The target was the secretion system effector SseE from Shewanella.

Target sequence: MDPVTLYLAKQGIEVSSAYFESSQFEWGKSWDTQHWSLVYRVDDNTLTICDFSSKGNNTGISSAVSQLVEQLKLIRHRVPEIKQIRGMVIHDACLPALGLARKALQNVLIKQGAKEVHQADGTWLVY

Starting minibinder sequence: GKEERERVFTFYIFNGDYVDIYQFTSSKARPKKLGTIPLEKLEKAIKKSKKEVSKDYKLVEIKLDNGEEVRVAVPKNFKAGKFYKAEYYIEQ

The two are predicted to dock like this:
């Protein structure tokens, strides 16, 4: 059990296995709340945000993003094994509505001090 | 990483006579589709390969439709319609 999943369990939050598309490949953990869904993975000391979407039919993308960013800050502070949080800049060409929440998250993270890091596989935001 | 070992996962999604080949590395956010090839092409590549990555997996080189060549771990006893996942390490 990774240290983030353990931390969430201590907070009473149960996460499930996240499977990539229609496959049997587990690529991370699914943290599902009333307002958003998150797929994350922990490798060594890095928390990777694999996917993020806002829930519901609301115009509350900004609120969902703010709630997630607060949780990520708490994790960064309270889980000492985590030295960085990262997410790749959008390169998923799925539904435009799914991309809106990711773009909003990226913009907030940049305002909060996240740095763009360019690598051979794409651009990452690192907090 | 230079001397760092990178965990690599290869998995396959079957679409009848075709197979989608995916690769996931621990340094990436999500699996990347390497390409789609005819199943027969994969089977032939498995038979020709003499390179092994483990007791149960071979390393094969496959030329994709776009001309790119990729190296993937495939099971020695490949059966269409079964799910396979291979984990191995590479050096940078």
């Amino acid at each position: 059990m990774d240290p983030v999943t353990l931390y969430l369990a201590k907070q009473g939050i149960e996460v499930s296995s996240a499977y990539f598309e229609s496959s049997q490949f587990e690529w991370g953990k699914s943290w599902d709340t009333q307002h958003w869904s998150l797929v994350y993975r922990v490798d060594d000391n890095t928390l990777t945000i694999c996917d993020f979407s806002s829930k519901g039919n609301n115009t509350g993308i900004s609120s969902a993003v703010s709630q997630l960013v607060e949780q990520l800050k708490l994790i960064r502070h309270r889980v000492p094994e985590i030295k960085q949080i990262r997410g790749m800049v959008i390169h998923d060409a799925c539904l435009p509505a799914l991309g809106l929440a990711r773009k909003a998250l990226q913009n907030v993270l940049i305002k909060q001090g996240a740095k763009e890091v360019h690598q051979a596989d794409g651009t990452w935001l690192v907090y | 990483g230079k001397e760092e070992r990178e965990r690599v996962f290869t998995f396959y999604i079957f679409n009848g006579d075709y197979v989608d080949i995916y690769q996931f590395t621990s340094s990436k956010a999500r699996p990347k589709k390497l390409g789609t090839i005819p199943l027969e092409k994969l089977e032939k590549a498995i038979k020709k390969s003499k390179k092994e990555v483990s007791k149960d997996y071979k390393l094969v080189e496959i030329k994709l439709d776009n001309g790119e060549e990729v190296r993937v771990a495939v099971p020695k006893n490949f059966k269409a319609g079964k799910f396979y996942k291979a984990e191995y390490y590479i050096e940078q």

All structures and binding outcomes described here were computed, and none was measured.

Trial 1 made the binder edit P31L, at a loop proline that packed against target F20, F25 and W27. The edit was predicted to be harmful and was dropped. No reliable pose emerged for the variant. Proline's compact ring may fit these aromatic residues better than leucine does, while also holding the loop in shape.

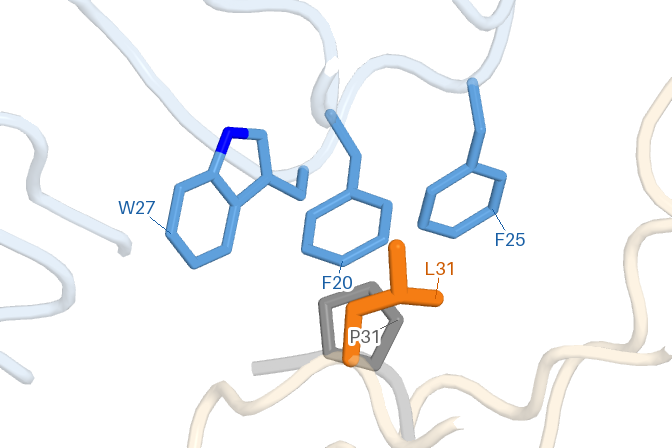
P31L superimposed on the parent's pose near target F20, F25 and W27, with the old side chain gray, the new one orange and target residues blue. Here and below, any dashes link polar atoms that lie close in one sampled model; the text counts only contacts that most of the models share.

In trial 2, F24Q replaced a phenylalanine in the binder's second strand that lay against target F25 and R41. This was predicted to destabilize the complex, and F24 was retained. The variant could not be placed with confidence, perhaps because flexible, polar glutamine lacks a flat face to set against the target's ring and arginine.

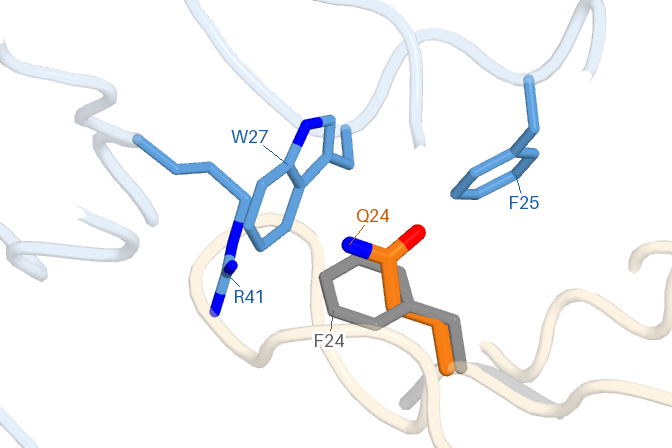
F24Q superimposed on the parent's pose, with target F25, W27 and R41.

Trial 3 tested K28Q in the binder loop, where the lysine formed a backbone hydrogen bond to target R41 and a salt bridge with target D121. The edit was predicted to be helpful, and the variant became the parent. Q28 kept the backbone bond but lost the salt bridge. Elsewhere, binder F24 gained contact with target W27, and binder S27 lost its backbone bond to target R86. Removing a positive charge near these arginines may have let the loop settle more favorably.

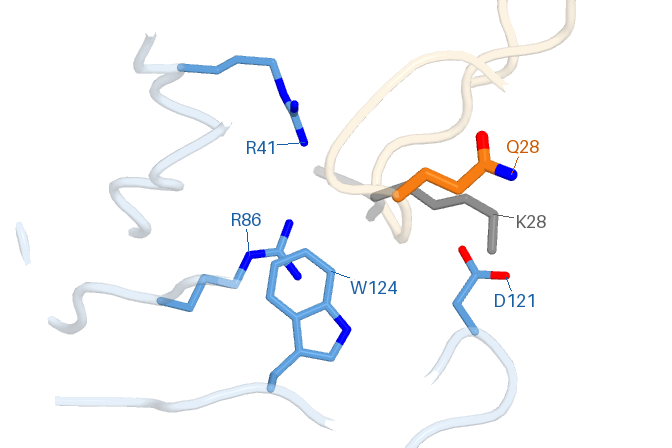
K28Q with target R41, R86, D121 and W124.

Trial 4 combined S26E, S27K, A29T and P31I in the same loop. Binder S26 had a backbone hydrogen bond to target R86, and S27 only grazed target D121 and W124. Binder A29 rested on target M88 and W124, and P31 on target F20, F25 and W27. The set was predicted to be very harmful and was discarded. Its pose was uncertain. Losing the proline may again have mattered, but no single edit could be blamed.

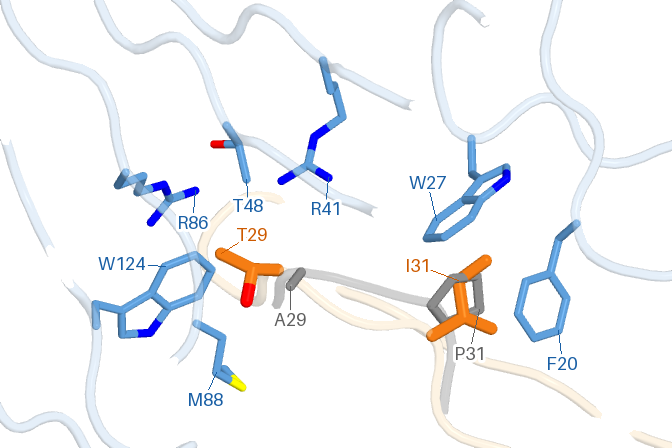
P31I and A29T superimposed on the parent's pose, with target residues including F20, W27, M88 and W124.

Trial 5 introduced F11Y in the binder's first strand, where the phenylalanine packed against target F20 and F25. A large destabilization was predicted, so the parent stood. No dependable pose was obtained. Tyrosine adds only a hydroxyl, which suggests that this nonpolar site offered it too little room or no hydrogen-bonding partner.

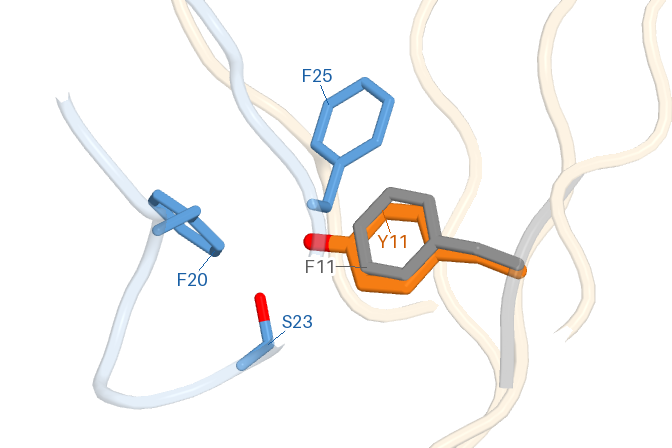
F11Y with target F20, S23 and F25.

Trial 6 made the same substitution at another binder position, F24Y, where the ring touched target F25, W27 and R41. The edit was predicted to stabilize the complex and was carried forward. Y24 kept all three contacts and added hydrogen bonds to target R41 and the backbone of target W27. Together with F24Q, this suggested that the site favors an aromatic ring and can also supply partners for a hydroxyl.

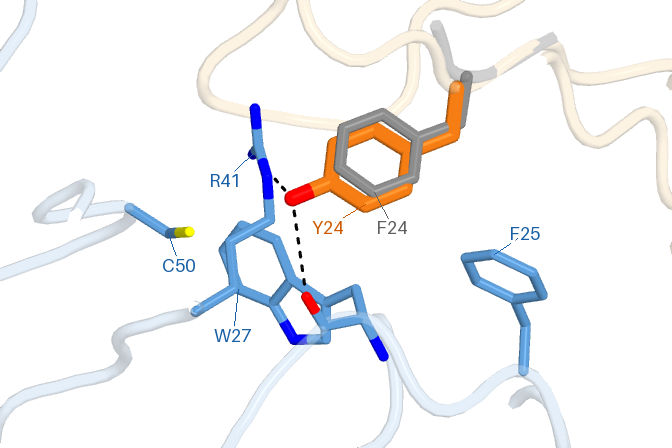
F24Y with target F25, W27, R41 and C50.

In trial 7, K48R changed a lysine in the binder's first helix that had no lasting contact with the target. It was predicted to be harmless but offered no gain, and was not kept. The arginine also stayed clear of the target, as expected for a charge-preserving swap away from the interface.

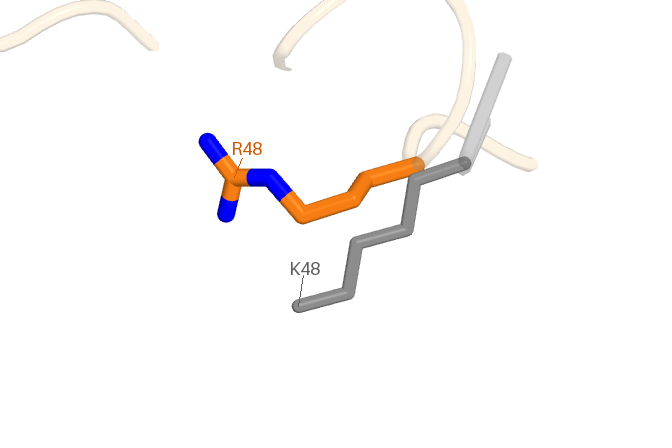
K48R, with no target residue near enough to be shown.

Trial 8 tested F9R, at a first-strand binder residue that packed against target F25. The edit was predicted to be harmful, leaving the parent unchanged. R9 formed a salt bridge with target D43 but sat close to the like-charged target R41. Binder R7 gained a salt bridge with target D44, and binder A29 a backbone bond to target R41. However, binder Y24 lost its packing on target W27 and its bond to target R41, while A29 left target W124. In this arrangement, the new polar contacts apparently did not offset the repulsion and lost packing.

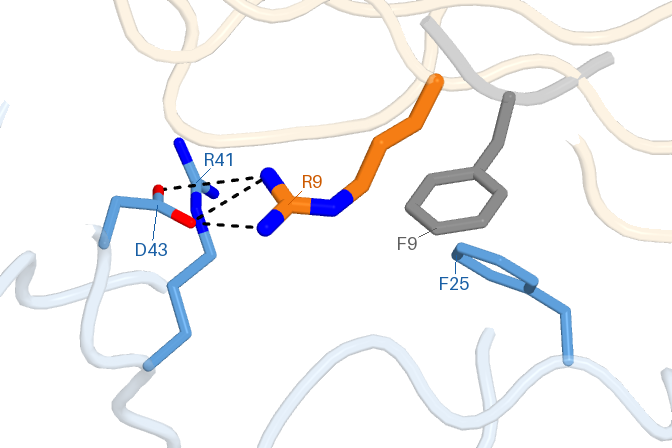
F9R with target F25, R41 and D43.

Trial 9 made F9R together with S26K, E68K and K85D. Binder F9 and loop residue K85 both lay against target F25, binder S26 made backbone hydrogen bonds to target R41 and R86, and binder E68, in the fifth strand, had no persistent target contact. The combination was predicted to be very helpful and became the parent. This time R9 packed on target F25 and hydrogen-bonded to the backbone of target E26. Binder K26 and D85 preserved their predecessors' contacts, K68 remained off the interface, and binder I13 lost contact with target S23. Since F9R alone had been predicted to be harmful, the other edits may have helped the arginine adopt a better position, but their individual contributions were unresolved.

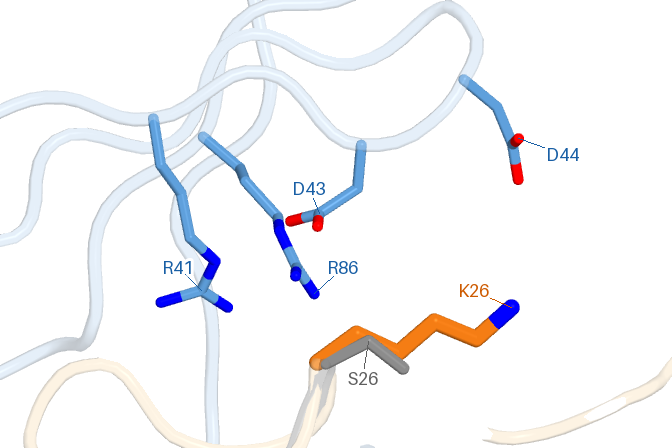
S26K with target R41, D43, D44 and R86.

Trial 10 comprised R9L, A29G, P31L and F83D. Binder R9 touched target F25 and bonded to the backbone of target E26, while binder A29 rested on target M88 and W124. Binder P31 met target F20, F25 and W27, and binder loop residue F83 met target Q24 and F25. These edits were predicted to destabilize the complex severely and were dropped. No credible pose remained. P31L had already been unfavorable alone, and the others may have added to its cost by removing a hydrogen bond, loosening the loop and putting charge beside an aromatic ring.

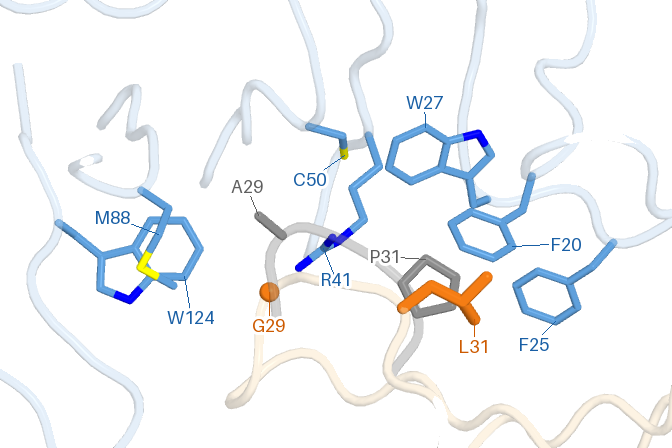
A29G and P31L superimposed on the parent's pose, with target residues including F20, F25, W27, M88 and W124.

In trial 11, N15K replaced a first-strand binder asparagine that made no regular target contact. The prediction was essentially neutral, and the parent was retained. K15 made no such contact either, so its charge probably had little effect on the interface.

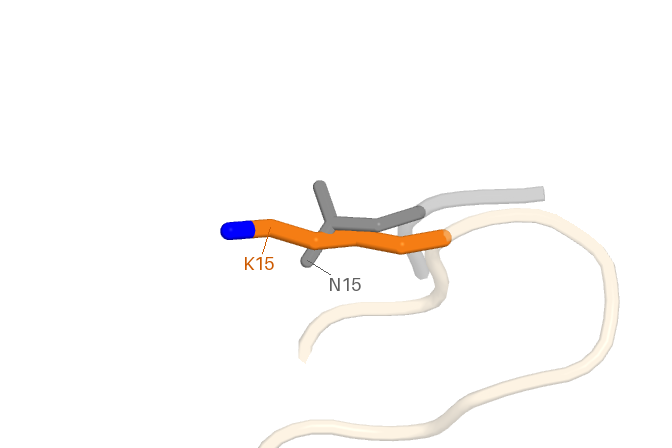
N15K, with no target residue within drawing distance.

Trial 12 brought together F11L, Y24N, S27I and Q28N. Binder F11 packed on target F20 and F25, and binder Y24 packed on target F25, W27 and R41, hydrogen-bonding to the latter two. Binder S27 brushed target M88, D121 and W124, and binder Q28 made a backbone bond to target R41. The group was predicted to be very harmful and was not adopted. The variant had no well-defined pose, plausibly because two central aromatic rings were removed at once, although the loop edits may also have contributed.

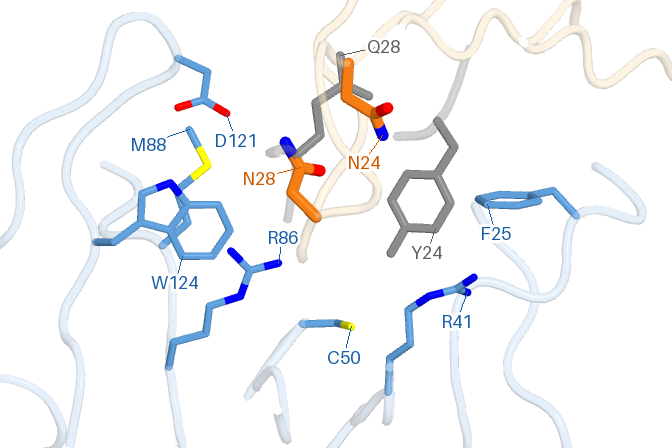
Q28N and Y24N with target residues including F25, R41, R86 and D121.

Trial 13 tested Y12Q, at a first-strand binder tyrosine with no sustained target contact. It was predicted to destabilize the complex greatly, and Y12 was kept. Q12 also lay off the interface, and the only change was that binder I13 regained contact with target S23. The contacts did not explain the result, but the tyrosine may support the binder's own fold next to F11.

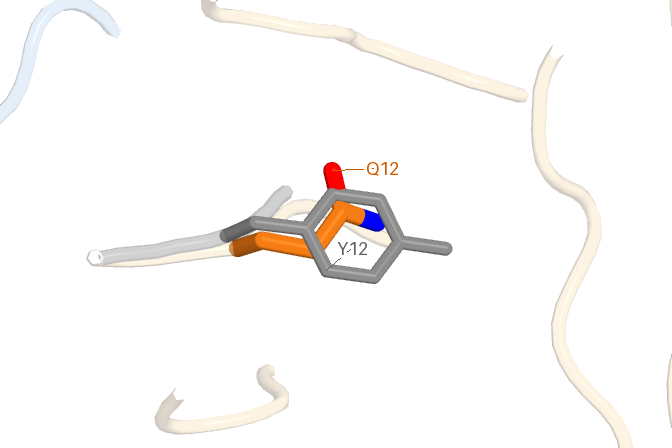
Y12Q, with no target residue close enough to appear.

Trial 14 applied F11N, Y24F, K26Q and R30K. Binder F11 lay on target F20 and F25, and binder Y24 lay on target F25, W27 and R41 with its two hydrogen bonds. The binder K26 backbone bonded to target R41 and R86, and binder R30 packed against target W27. The predicted effect was very harmful, so the parent stayed. No trustworthy pose was found. Undoing the favorable F24Y edit and placing a polar group at position 11 were likely contributors.

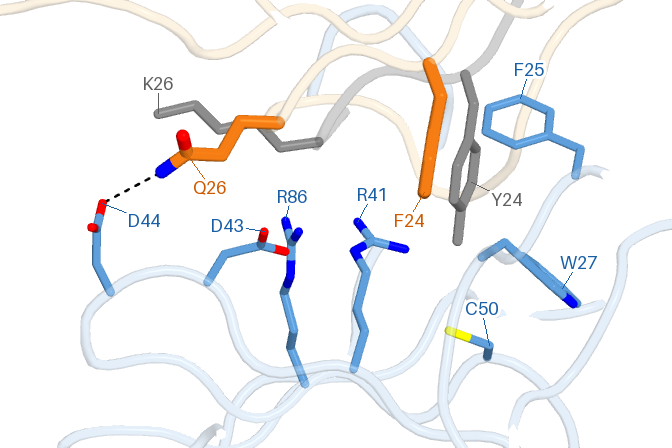
Y24F and K26Q with target residues including F25, W27, R41 and R86.

Trial 15 introduced F11W, K26F, Q28F and R30F. Binder F11 contacted target F20 and F25, and binder R30 contacted target W27. Binder K26 and Q28 made backbone bonds to target R41, with K26 also reaching target R86. Strong destabilization was predicted, and the edits were set aside. The pose could not be established. Tryptophan may have crowded position 11, and three bulky rings may have distorted a loop that worked largely through its backbone.

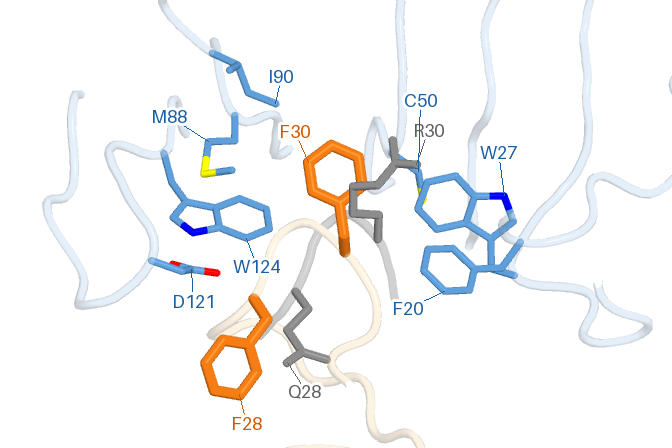
R30F and Q28F with target residues including W27, M88, D121 and W124.

In trial 16, Y18K changed a second-strand binder tyrosine that did not consistently touch the target. The edit was predicted to be harmless, without benefit, and was not carried forward. K18 likewise stayed off the interface. Unlike Y12, this ring appeared dispensable.

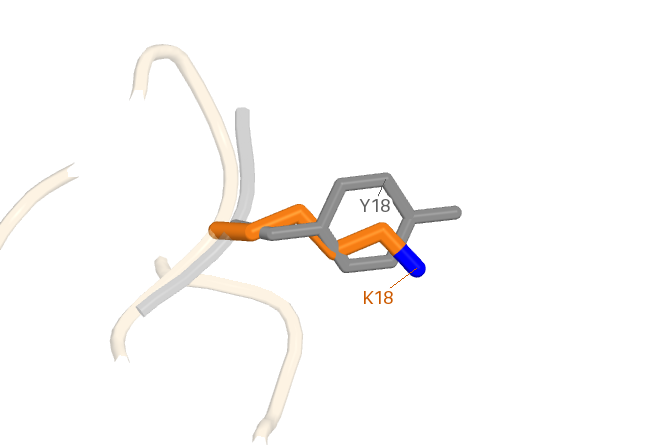
Y18K, with no target residue nearby to draw.

Trial 17 combined F11L, Y22L, K26E and Q28F. Binder F11 packed against target F20 and F25, and second-strand binder Y22 against target F20. Backbone bonds joined binder K26 to target R41 and R86, and binder Q28 to target R41. The set was predicted to be very harmful and was discarded. It gave no reliable pose. The leucines may have covered target F20 poorly, and the glutamate may have been repelled by target D43 and D44, though these effects were not separated.

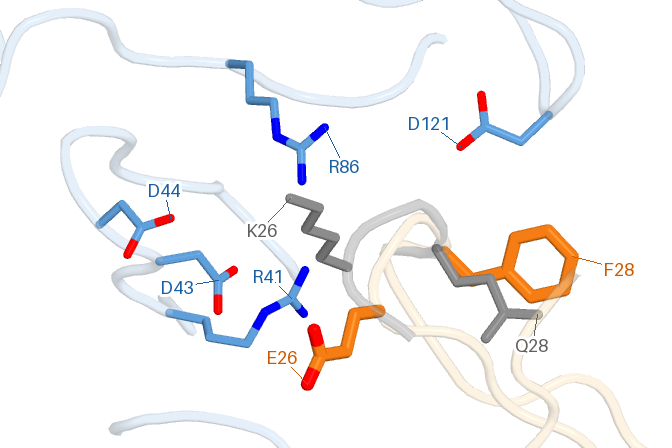
K26E and Q28F with target R41, D43, D44, R86 and D121.

The best design was the variant from trial 9, carrying F9R, F24Y, S26K, K28Q, E68K and K85D. It had a confidently modelled interface and was predicted to bind far better than the starting design.

Final sequence: GKEERERVRTFYIFNGDYVDIYQYTKSQARPKKLGTIPLEKLEKAIKKSKKEVSKDYKLVEIKLDNGKEVRVAVPKNFKAGKFYDAEYYIEQ

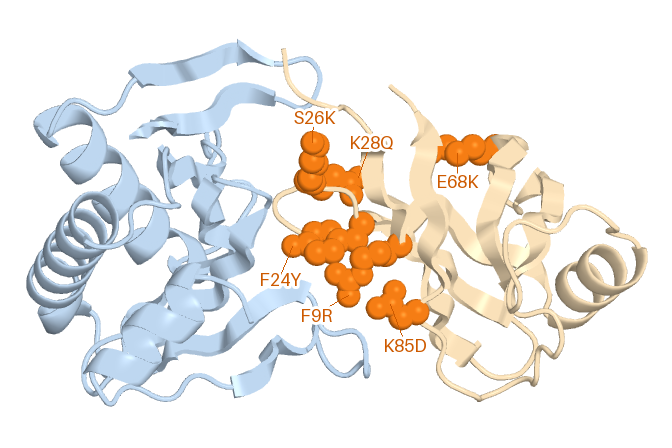
The final complex, with the target pale blue, the binder pale orange and side chains differing from the start shown as orange spheres.

Overall, the predictions favored close packing over target F20, F25 and W27. Binder position 11 preferred phenylalanine, position 31 proline, and position 24 tyrosine, whose hydroxyl could find polar partners. Binder Y22, R30 and F83 extended this surface, although none was edited alone. Beside it, the favored loop offered backbone hydrogen bonds to target R41 and R86 from positions 26 and 28, with glutamine preferred to lysine at 28, and set a small alanine against target M88 and W124. Arginine at binder position 9 was favored only in company with S26K, E68K and K85D. The predictions argued against adding a hydroxyl at position 11, removing the ring at 24, replacing P31, or substituting glutamine for Y12 despite its lack of target contact. Extensive remodelling of the loop was also disfavored, and the salt bridges to target D43, D44 and D121 did not in themselves mark a better design.